# Fitting a nanobody to a cyanovirin-N domain protein

How do you grip a surface made mostly of loops, where aromatic rings and prolines sit beside polar asparagines? The rings offer places to pack, while the amides need hydrogen-bond partners. This is the problem posed by our target, a cyanovirin-N domain-containing protein from Sordariomycetes.

Target sequence: MKSSGLISTLMAAALLPAAQATWCQFFYDDHCSNSASGSTNFDCANNNIFPNNGGYVKCHRTKANHQACQVHRCPDGSCTTGKTYNVLADESCINLEGAGPYYQLHIS

Starting nanobody: QVQLQESGGGLVQAGGSLRLSCVASGRSISDDNMVWFRQAPGKERKFVAAIDGDRTKYAESVKGRFTISRDNAKNTVHLQMNSLKPEDTAVYYCHSVNQALLESYWGKGTQVTVSS

The predicted pose of the binder on its target:
């Protein structure tokens, strides 16, 4: 029986959910030196729409099985239009050709 | 809900200074990540400076010449622009992000023109 959602708060590998494979941080600059995310990492498995005003992204993975994150840059909070970028989780600094104002992530 | 209004743009000679203001209405922006962007004709919007709490960040091209600041009592963010160059010519936009409220707003922009 899978643990309830309440137990998942300390998901320090107690169950074998797919470990968060890929997450991203957003930046203002083309060297990814000026964080637009503060210390926040955006999990590519979390598909919630969020506002962010960075125009560059770096994605990172902890396991080899999810090497990319689809980054959807949306003109509004519905995310029904906009551009999607397949961003490798190799810590390359990727230009999103605009600064949000909203993003939605998917595992590739 | 939130409206952002930029002001302070204009025509200035190279080497001169301008001070831009972004005044917010509708709610307090004291907890927002506030950013100045600029857009030259035919180009993408580019980052200039950001302020989040007390932390400031700058594009490399403006470091040492531009200063972002926040006056929470007036619900306003400023951009002091010194030693202006022709390449600083652009429409300057203010942008707010509130992560807790999941809100984002753009201002209408103010034109800055730097002549040689």
């Amino acid at each position: 029986m899978k643990s309830s959602g309440l137990i998942s708060t300390l998901m320090a590998a107690a169950l074998l959910p797919a470990a968060q494979a890929t997450w991203c941080q957003f930046f203002y600059d083309d060297h990814c030196s000026n964080s637009a995310s503060g210390s926040t990492n955006f999990d590519c498995a979390n598909n919630n729409i969020f506002p962010n005003n960075g125009g560059y992204v770096k994605c990172h993975r902890t396991k080899a099985n999810h090497q990319a994150c689809q980054v959807h840059r949306c003109p509004d909070g519905s995310c029904t239009t906009g551009k999607t970028y397949n961003v490798l989780a190799d810590e390359s600094c990727i230009n999103l050709e605009g600064a949000g104002p909203y993003y939605q992530l998917h595992i590739s | 809900q939130v409206q952002l209004q930029e002001s302070g743009g204009g025509l200035v000679q190279a080497g001169g200074s301008l001070r831009l203001s972004c005044v917010a209405s509708g709610r307090s922006i004291s907890d927002d990540n506030m950013v100045w962007f600029r857009q030259a004709p035919g180009k993408e919007r580019k980052f200039v400076a950001a302020i989040d709490g007390d932390r400031t960040k700058y594009a490399e091209s403006v470091k040492g010449r531009f200063t972002i600041s926040r006056d929470n009592a007036k619900n306003t963010v400023h951009l002091q622009m010194n030693s202006l160059k022709p390449e600083d010519t652009a429409v300057y936009y203010c942008h707010s992000v509130n992560q807790a409220l999941l809100e984002s707003y753009w201002g209408k922009g103010t034109q800055v023109t730097v002549s040689s």

Numbering is sequential along each chain, not by an antibody scheme. Nothing here is measured: the structures are computed, and each binding change reflects how a predictive model rates the variant's interface. Every step modifies the incumbent, the best design so far, and its substitutions carry forward only if it beats that design. Substitutions always belong to the binder.

## Step 1: S104G

Q: Ser104 in CDR3 packs against target Tyr102 and hydrogen-bonds to it through the backbone. What would you expect from S104G?

A: Expect much weaker predicted binding. The model finds no convincing pose. Glycine removes the packing side chain and may loosen the backbone.

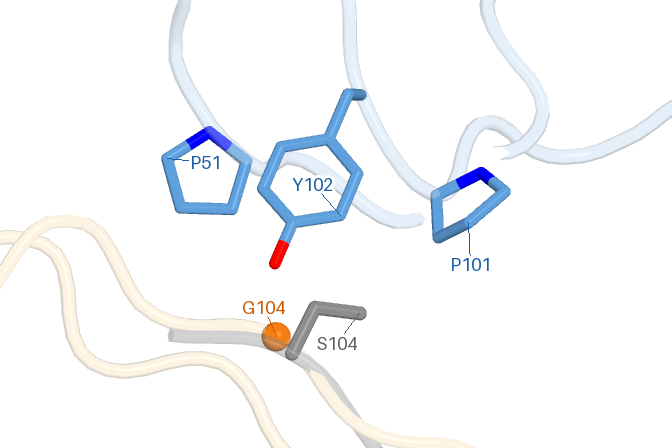
S104G near target Pro51, Pro101 and Tyr102, with the old side chain gray, the new one orange and target residues blue. These views use one predicted model apiece and draw its polar contacts as dashes; the text goes by what most predictions agree on, which may be fewer bonds.

## Step 2: V35F and E103I

Q: Val35 in CDR1 rests on target Tyr28 and Asn53, while Glu103 in CDR3 grazes target Pro51 and Tyr102. Is V35F with E103I predicted to be affinity-enhancing, affinity-reducing or neutral?

A: Strongly affinity-reducing in the model, with no reliable placement. Phenylalanine may crowd valine's space, though either substitution could be responsible.

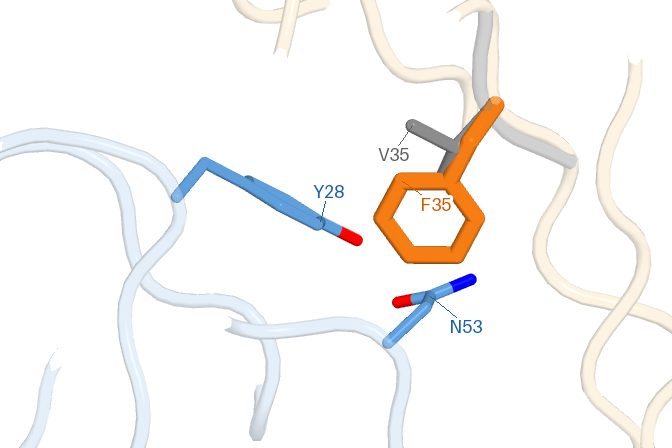
V35F, laid onto the earlier design's pose, with target Tyr28 and Asn53.

## Step 3: N33R and V97T

Q: Asn33 in CDR1 hydrogen-bonds to target Tyr28, and Val97 in CDR3 lies against target Pro51, Asn52 and Asn53. Does N33R with V97T send predicted binding up, down or leave it flat?

A: Far down, and the pose becomes uncertain. Arginine may overshoot the short hydrogen bond, or threonine may weaken nonpolar packing.

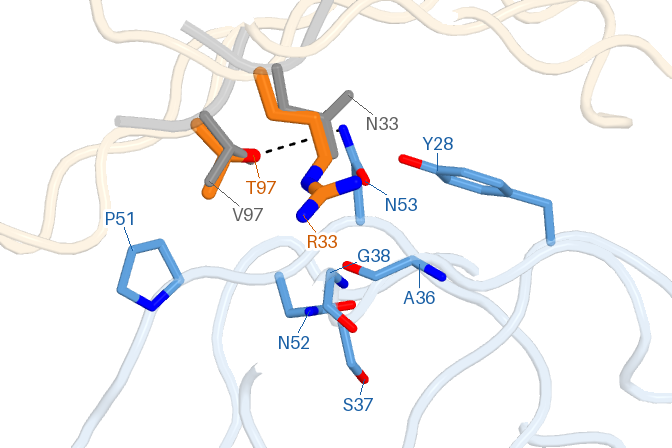
N33R and V97T with target residues including Tyr28, Pro51, Asn52 and Asn53.

## Step 4: A50G

Q: Ala50 in CDR2 touches target Tyr28. Could you tell me whether A50G improves on the incumbent?

A: No, predicted binding declines. Gly50 makes no consistent contact, and binder Phe47 loses touch with target Asn34. Even a methyl group seems to give useful support to the tyrosine ring.

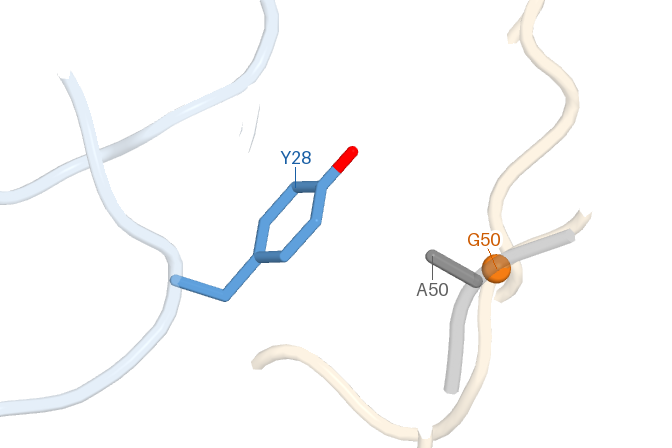
A50G beside target Tyr28.

## Step 5: L102F

Q: Binder Leu102 in CDR3 leans on target Pro51. Plainly, does L102F help or harm?

A: It harms predicted binding. Phe102 reaches target Ile49, Phe50, Pro51 and Tyr102, but binder Val35 loses its packing on target Asn53. The larger ring may shift the binder, so wider contact need not mean a better fit.

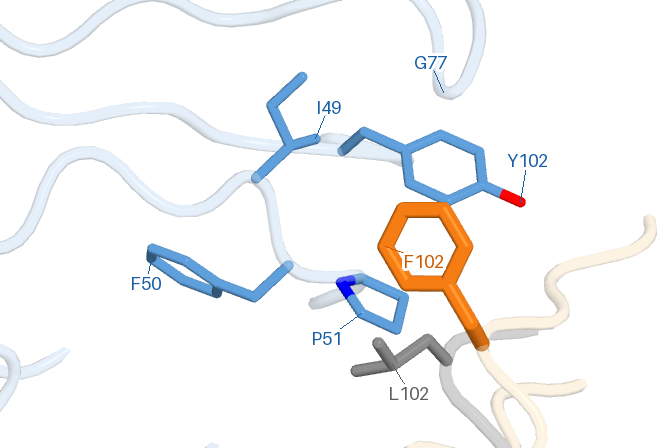
L102F with target residues including Ile49, Phe50, Pro51 and Tyr102.

## Step 6: V35Y

Q: Binder Val35 sits against target Tyr28 and Asn53. What would you expect from V35Y alone?

A: Expect far weaker computed binding, without a credible pose. As with phenylalanine, an aromatic ring is probably too large here.

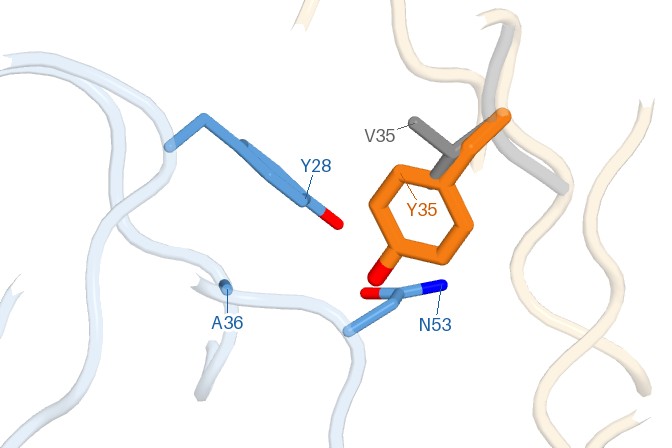
V35Y, laid onto the earlier design's pose, with target Tyr28, Ala36 and Asn53.

## Step 7: S104K

Q: Binder Ser104 has packing and a backbone hydrogen bond with target Tyr102. How would you classify the effect of S104K on affinity?

A: Sharply affinity-reducing, by prediction. No dependable complex emerges, perhaps because a long, charged chain cannot settle where serine fits.

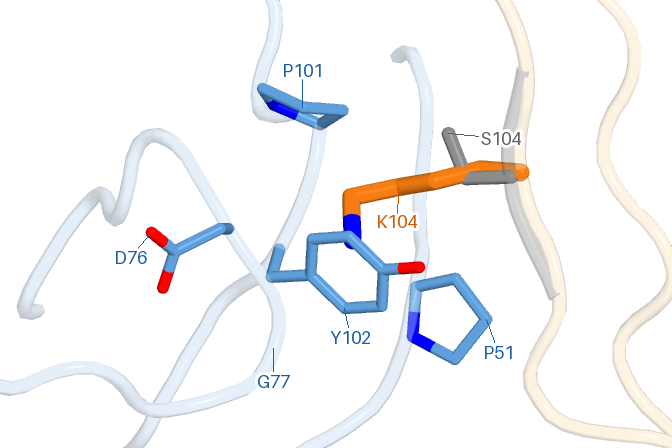
S104K, laid onto the earlier design's pose, with target residues including Asp76, Pro101 and Tyr102.

## Step 8: Q99F and L102G

Q: In CDR3, Gln99 hydrogen-bonds to the backbone of target Pro51, and Leu102 packs on that proline. With Q99F and L102G, is predicted binding up, down or flat?

A: Steeply down, with no trustworthy pose. Phenylalanine cannot supply the side-chain hydrogen bond and glycine cannot supply the packing. Either loss could matter.

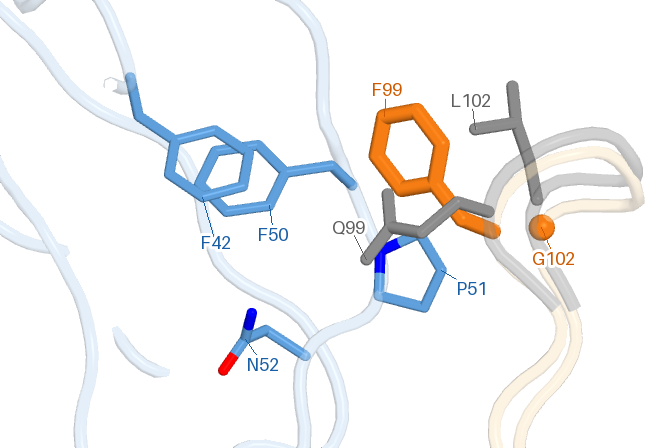
Q99F and L102G with target Phe42, Phe50, Pro51 and Asn52.

## Step 9: H95S

Q: His95 in CDR3 hydrogen-bonds to target Asn53 and presses against both it and target Pro101. Does H95S improve on the incumbent?

A: Yes, predicted binding improves, and this variant becomes the incumbent. Ser95 keeps the hydrogen bond but gives up the packing, and binder Val35 also stops packing on Asn53. A smaller polar group may let the surfaces settle together more comfortably.

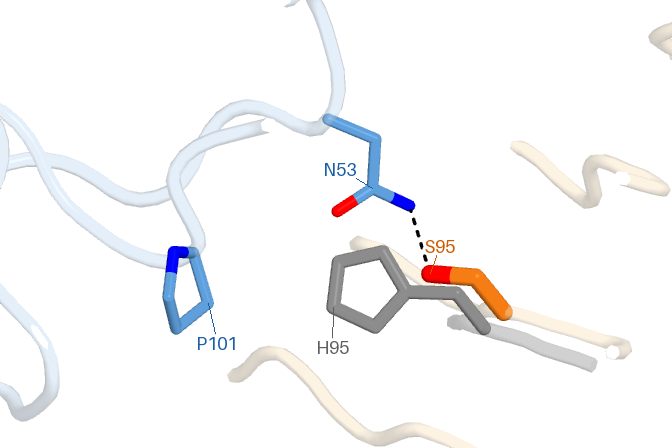
H95S with target Asn53 and Pro101.

## Step 10: E103L and S104L

Q: Binder Glu103 skims target Pro51 and Tyr102. Binder Ser104 now hydrogen-bonds to target Asn53 and packs on Pro101, while retaining its Tyr102 contacts. Does E103L with S104L help or harm?

A: It greatly harms predicted binding. Leu103 only brushes target Pro51, while Leu104 packs on target Pro51, Asn52 and Pro101 without serine's hydrogen bonds. That trade is a plausible cause, though it is not isolated.

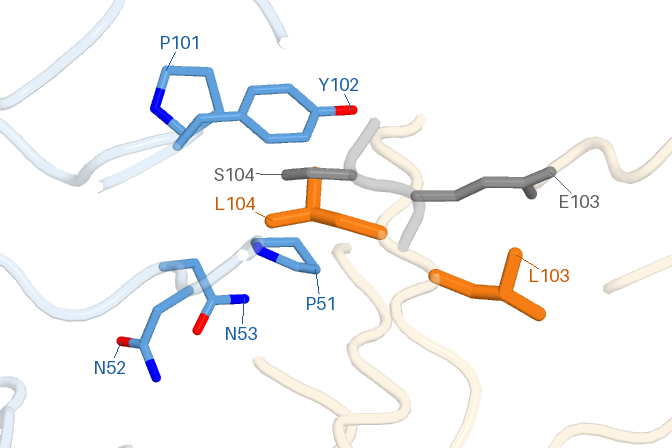
E103L and S104L with target Pro51, Asn52, Asn53, Pro101 and Tyr102.

## Step 11: S95Y and S96E

Q: Binder Ser95 hydrogen-bonds to target Asn53, which its CDR3 neighbor Ser96 scarcely reaches. What would you expect from S95Y with S96E?

A: Expect much weaker modelled binding and an unresolved pose. Tyrosine may bring crowding to position 95, although the new charge could also contribute.

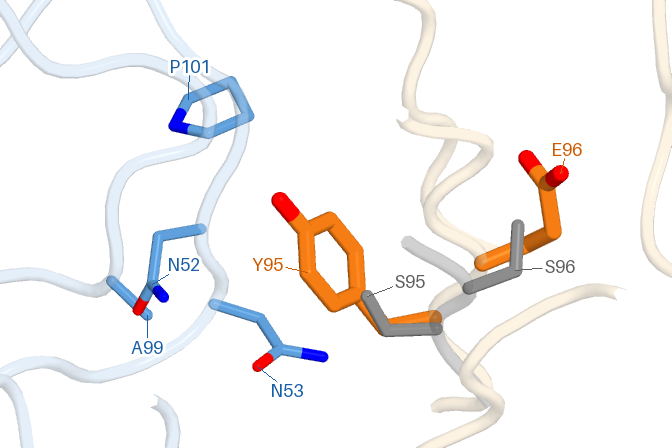
S95Y and S96E with target Asn52, Asn53, Ala99 and Pro101.

## Step 12: Y58F and S104G

Q: Tyr58 in CDR2 grazes target Asn34, and binder Ser104 engages target Asn53, Pro101 and Tyr102. Would Y58F with S104G enhance affinity, reduce it or be neutral?

A: It is predicted to reduce it. Phe58 still grazes Asn34, and Gly104 keeps only the backbone hydrogen bond to Tyr102. Binder Val35 and Trp106 gain packing on target Asn53 and Pro101, respectively, but apparently too little to compensate. Step 1 makes glycine the likelier cause.

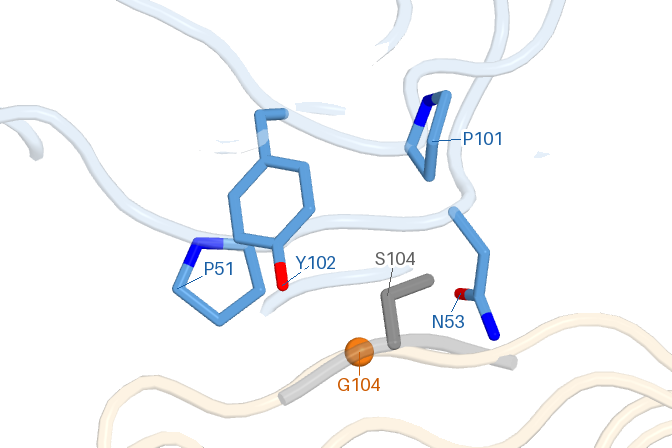
S104G with target Pro51, Asn53, Pro101 and Tyr102.

## Step 13: V35T and A50Y

Q: Binder Val35 and Ala50 both rest on target Tyr28. Up, down or flat: where does V35T with A50Y take predicted binding?

A: Far down, leaving no reliable pose. Threonine is close to valine in size, so crowding by the much larger tyrosine is the more natural suspect, though unproven.

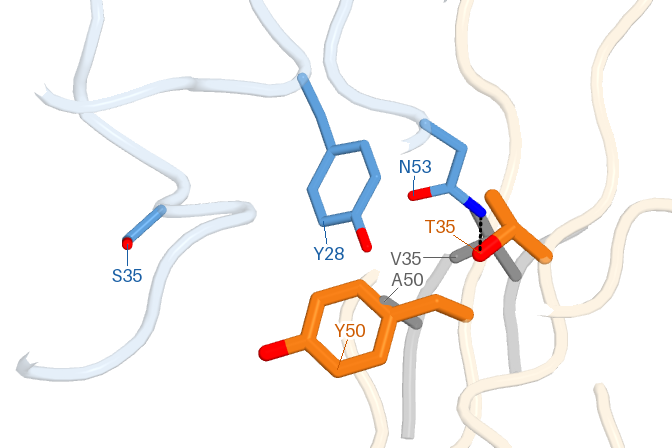
V35T and A50Y with target Tyr28, Ser35 and Asn53.

## Step 14: V35N and Y58F

Q: Binder Val35 packs on target Tyr28, and binder Tyr58 lightly touches target Asn34. Could you say whether V35N with Y58F improves on the incumbent?

A: Yes, predicted binding improves, and both substitutions join H95S in the new incumbent. Asn35 keeps the packing and hydrogen-bonds to target Tyr28 and Asn53, while the Phe58 backbone hydrogen-bonds to target Asn34. Binder Leu102 gains packing on target Phe50, whereas binder Phe47 and Val97 lose theirs on target Asn34 and Asn53, respectively.

A compact amide plausibly suits the tyrosine hydroxyl and asparagine facing it, but neither substitution can take sole credit.

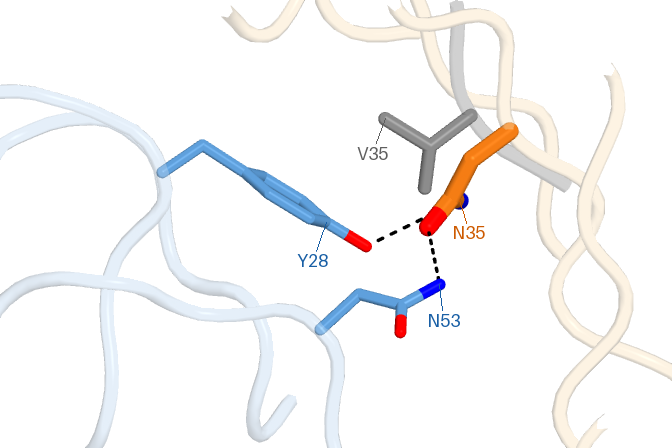
V35N with target Tyr28 and Asn53.

## Step 15: S104D

Q: In this incumbent, binder Ser104 simply packs on target Tyr102. Tell me plainly, does S104D help or harm?

A: It badly harms predicted binding, and no convincing pose remains. Aspartate is short, but its charge may be costly to bury beside the ring.

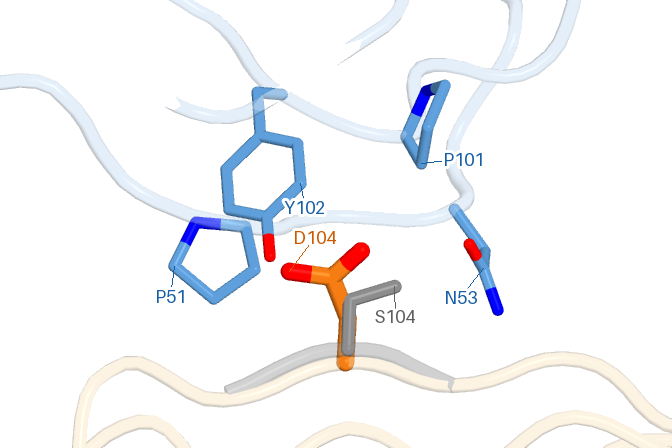
S104D, laid onto the earlier design's pose, with target Pro51, Asn53, Pro101 and Tyr102.

## Step 16: V97A and S104K

Q: Binder Val97 rests on target Pro51, and binder Ser104 on target Tyr102. What would you expect from V97A with S104K?

A: Expect far weaker predicted binding, with placement uncertain. Lysine alone had this effect in step 7, so we learn little about alanine.

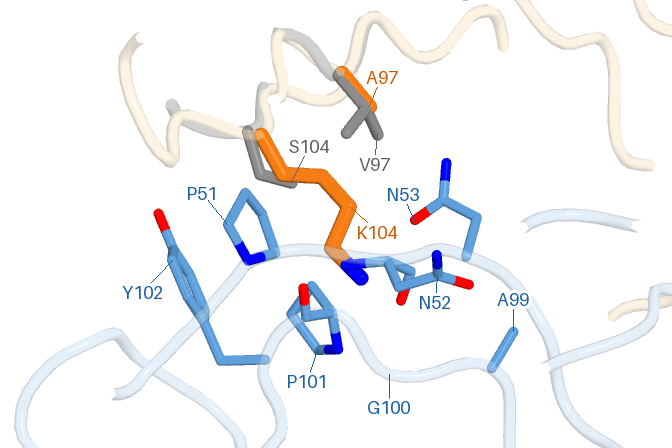
V97A and S104K, laid onto the earlier design's pose, with target residues including Pro51, Asn53 and Tyr102.

## Step 17: N35Y and S95T

Q: Binder Asn35 packs on and hydrogen-bonds to target Tyr28, and both it and binder Ser95 hydrogen-bond to target Asn53. How would you classify N35Y with S95T?

A: Strongly affinity-reducing in the prediction, with no dependable pose. Tyrosine probably crowds position 35, as in step 6, leaving threonine's effect unknown.

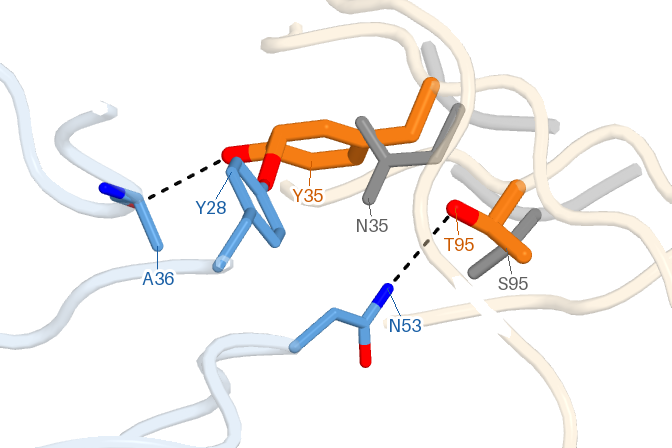
N35Y and S95T with target Tyr28, Ala36 and Asn53.

## What the target wants

The best design is that of step 14, carrying V35N, Y58F and H95S. Its modelled interface is confident, and its predicted binding is far better than the starting nanobody's.

Final sequence: QVQLQESGGGLVQAGGSLRLSCVASGRSISDDNMNWFRQAPGKERKFVAAIDGDRTKFAESVKGRFTISRDNAKNTVHLQMNSLKPEDTAVYYCSSVNQALLESYWGKGTQVTVSS

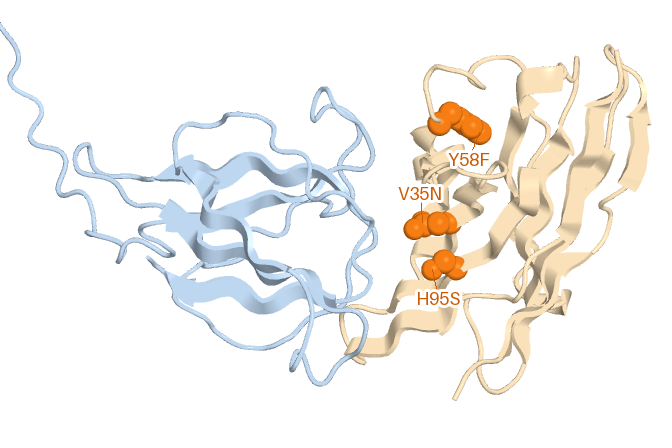
The final complex, with the target pale blue, the binder pale orange and side chains that differ from the start as orange spheres.

The predictions favor compact polar side chains facing target Tyr28 and Asn53. Binder Asn33 hydrogen-bonds to the tyrosine, Ser95 to the asparagine, and Asn35 to both. Binder Ala50 and the framework rings Phe37 and Phe47 pack on Tyr28, with Phe37 also reaching target Asn53 and Ala99. Nearby, binder Lys57 lies along target Tyr28, Asn34 and Ser35, and the Phe58 backbone bonds to Asn34.

Around target Pro51, the favored design keeps moderate aliphatic side chains, binder Val97 and Leu102, with Gln99 bonding to the proline's backbone. Against target Tyr102, small, neutral Ser104 is preferred to every replacement tried.

The predictions argue against aromatic rings at binder positions 35 and 102, glycine at 50 or 104, and charge at 104. Paired substitutions also suggest, less firmly, avoiding bulk at 50, 95 and 104. Overall, they favor close fit and well-placed hydrogen bonds over larger side chains.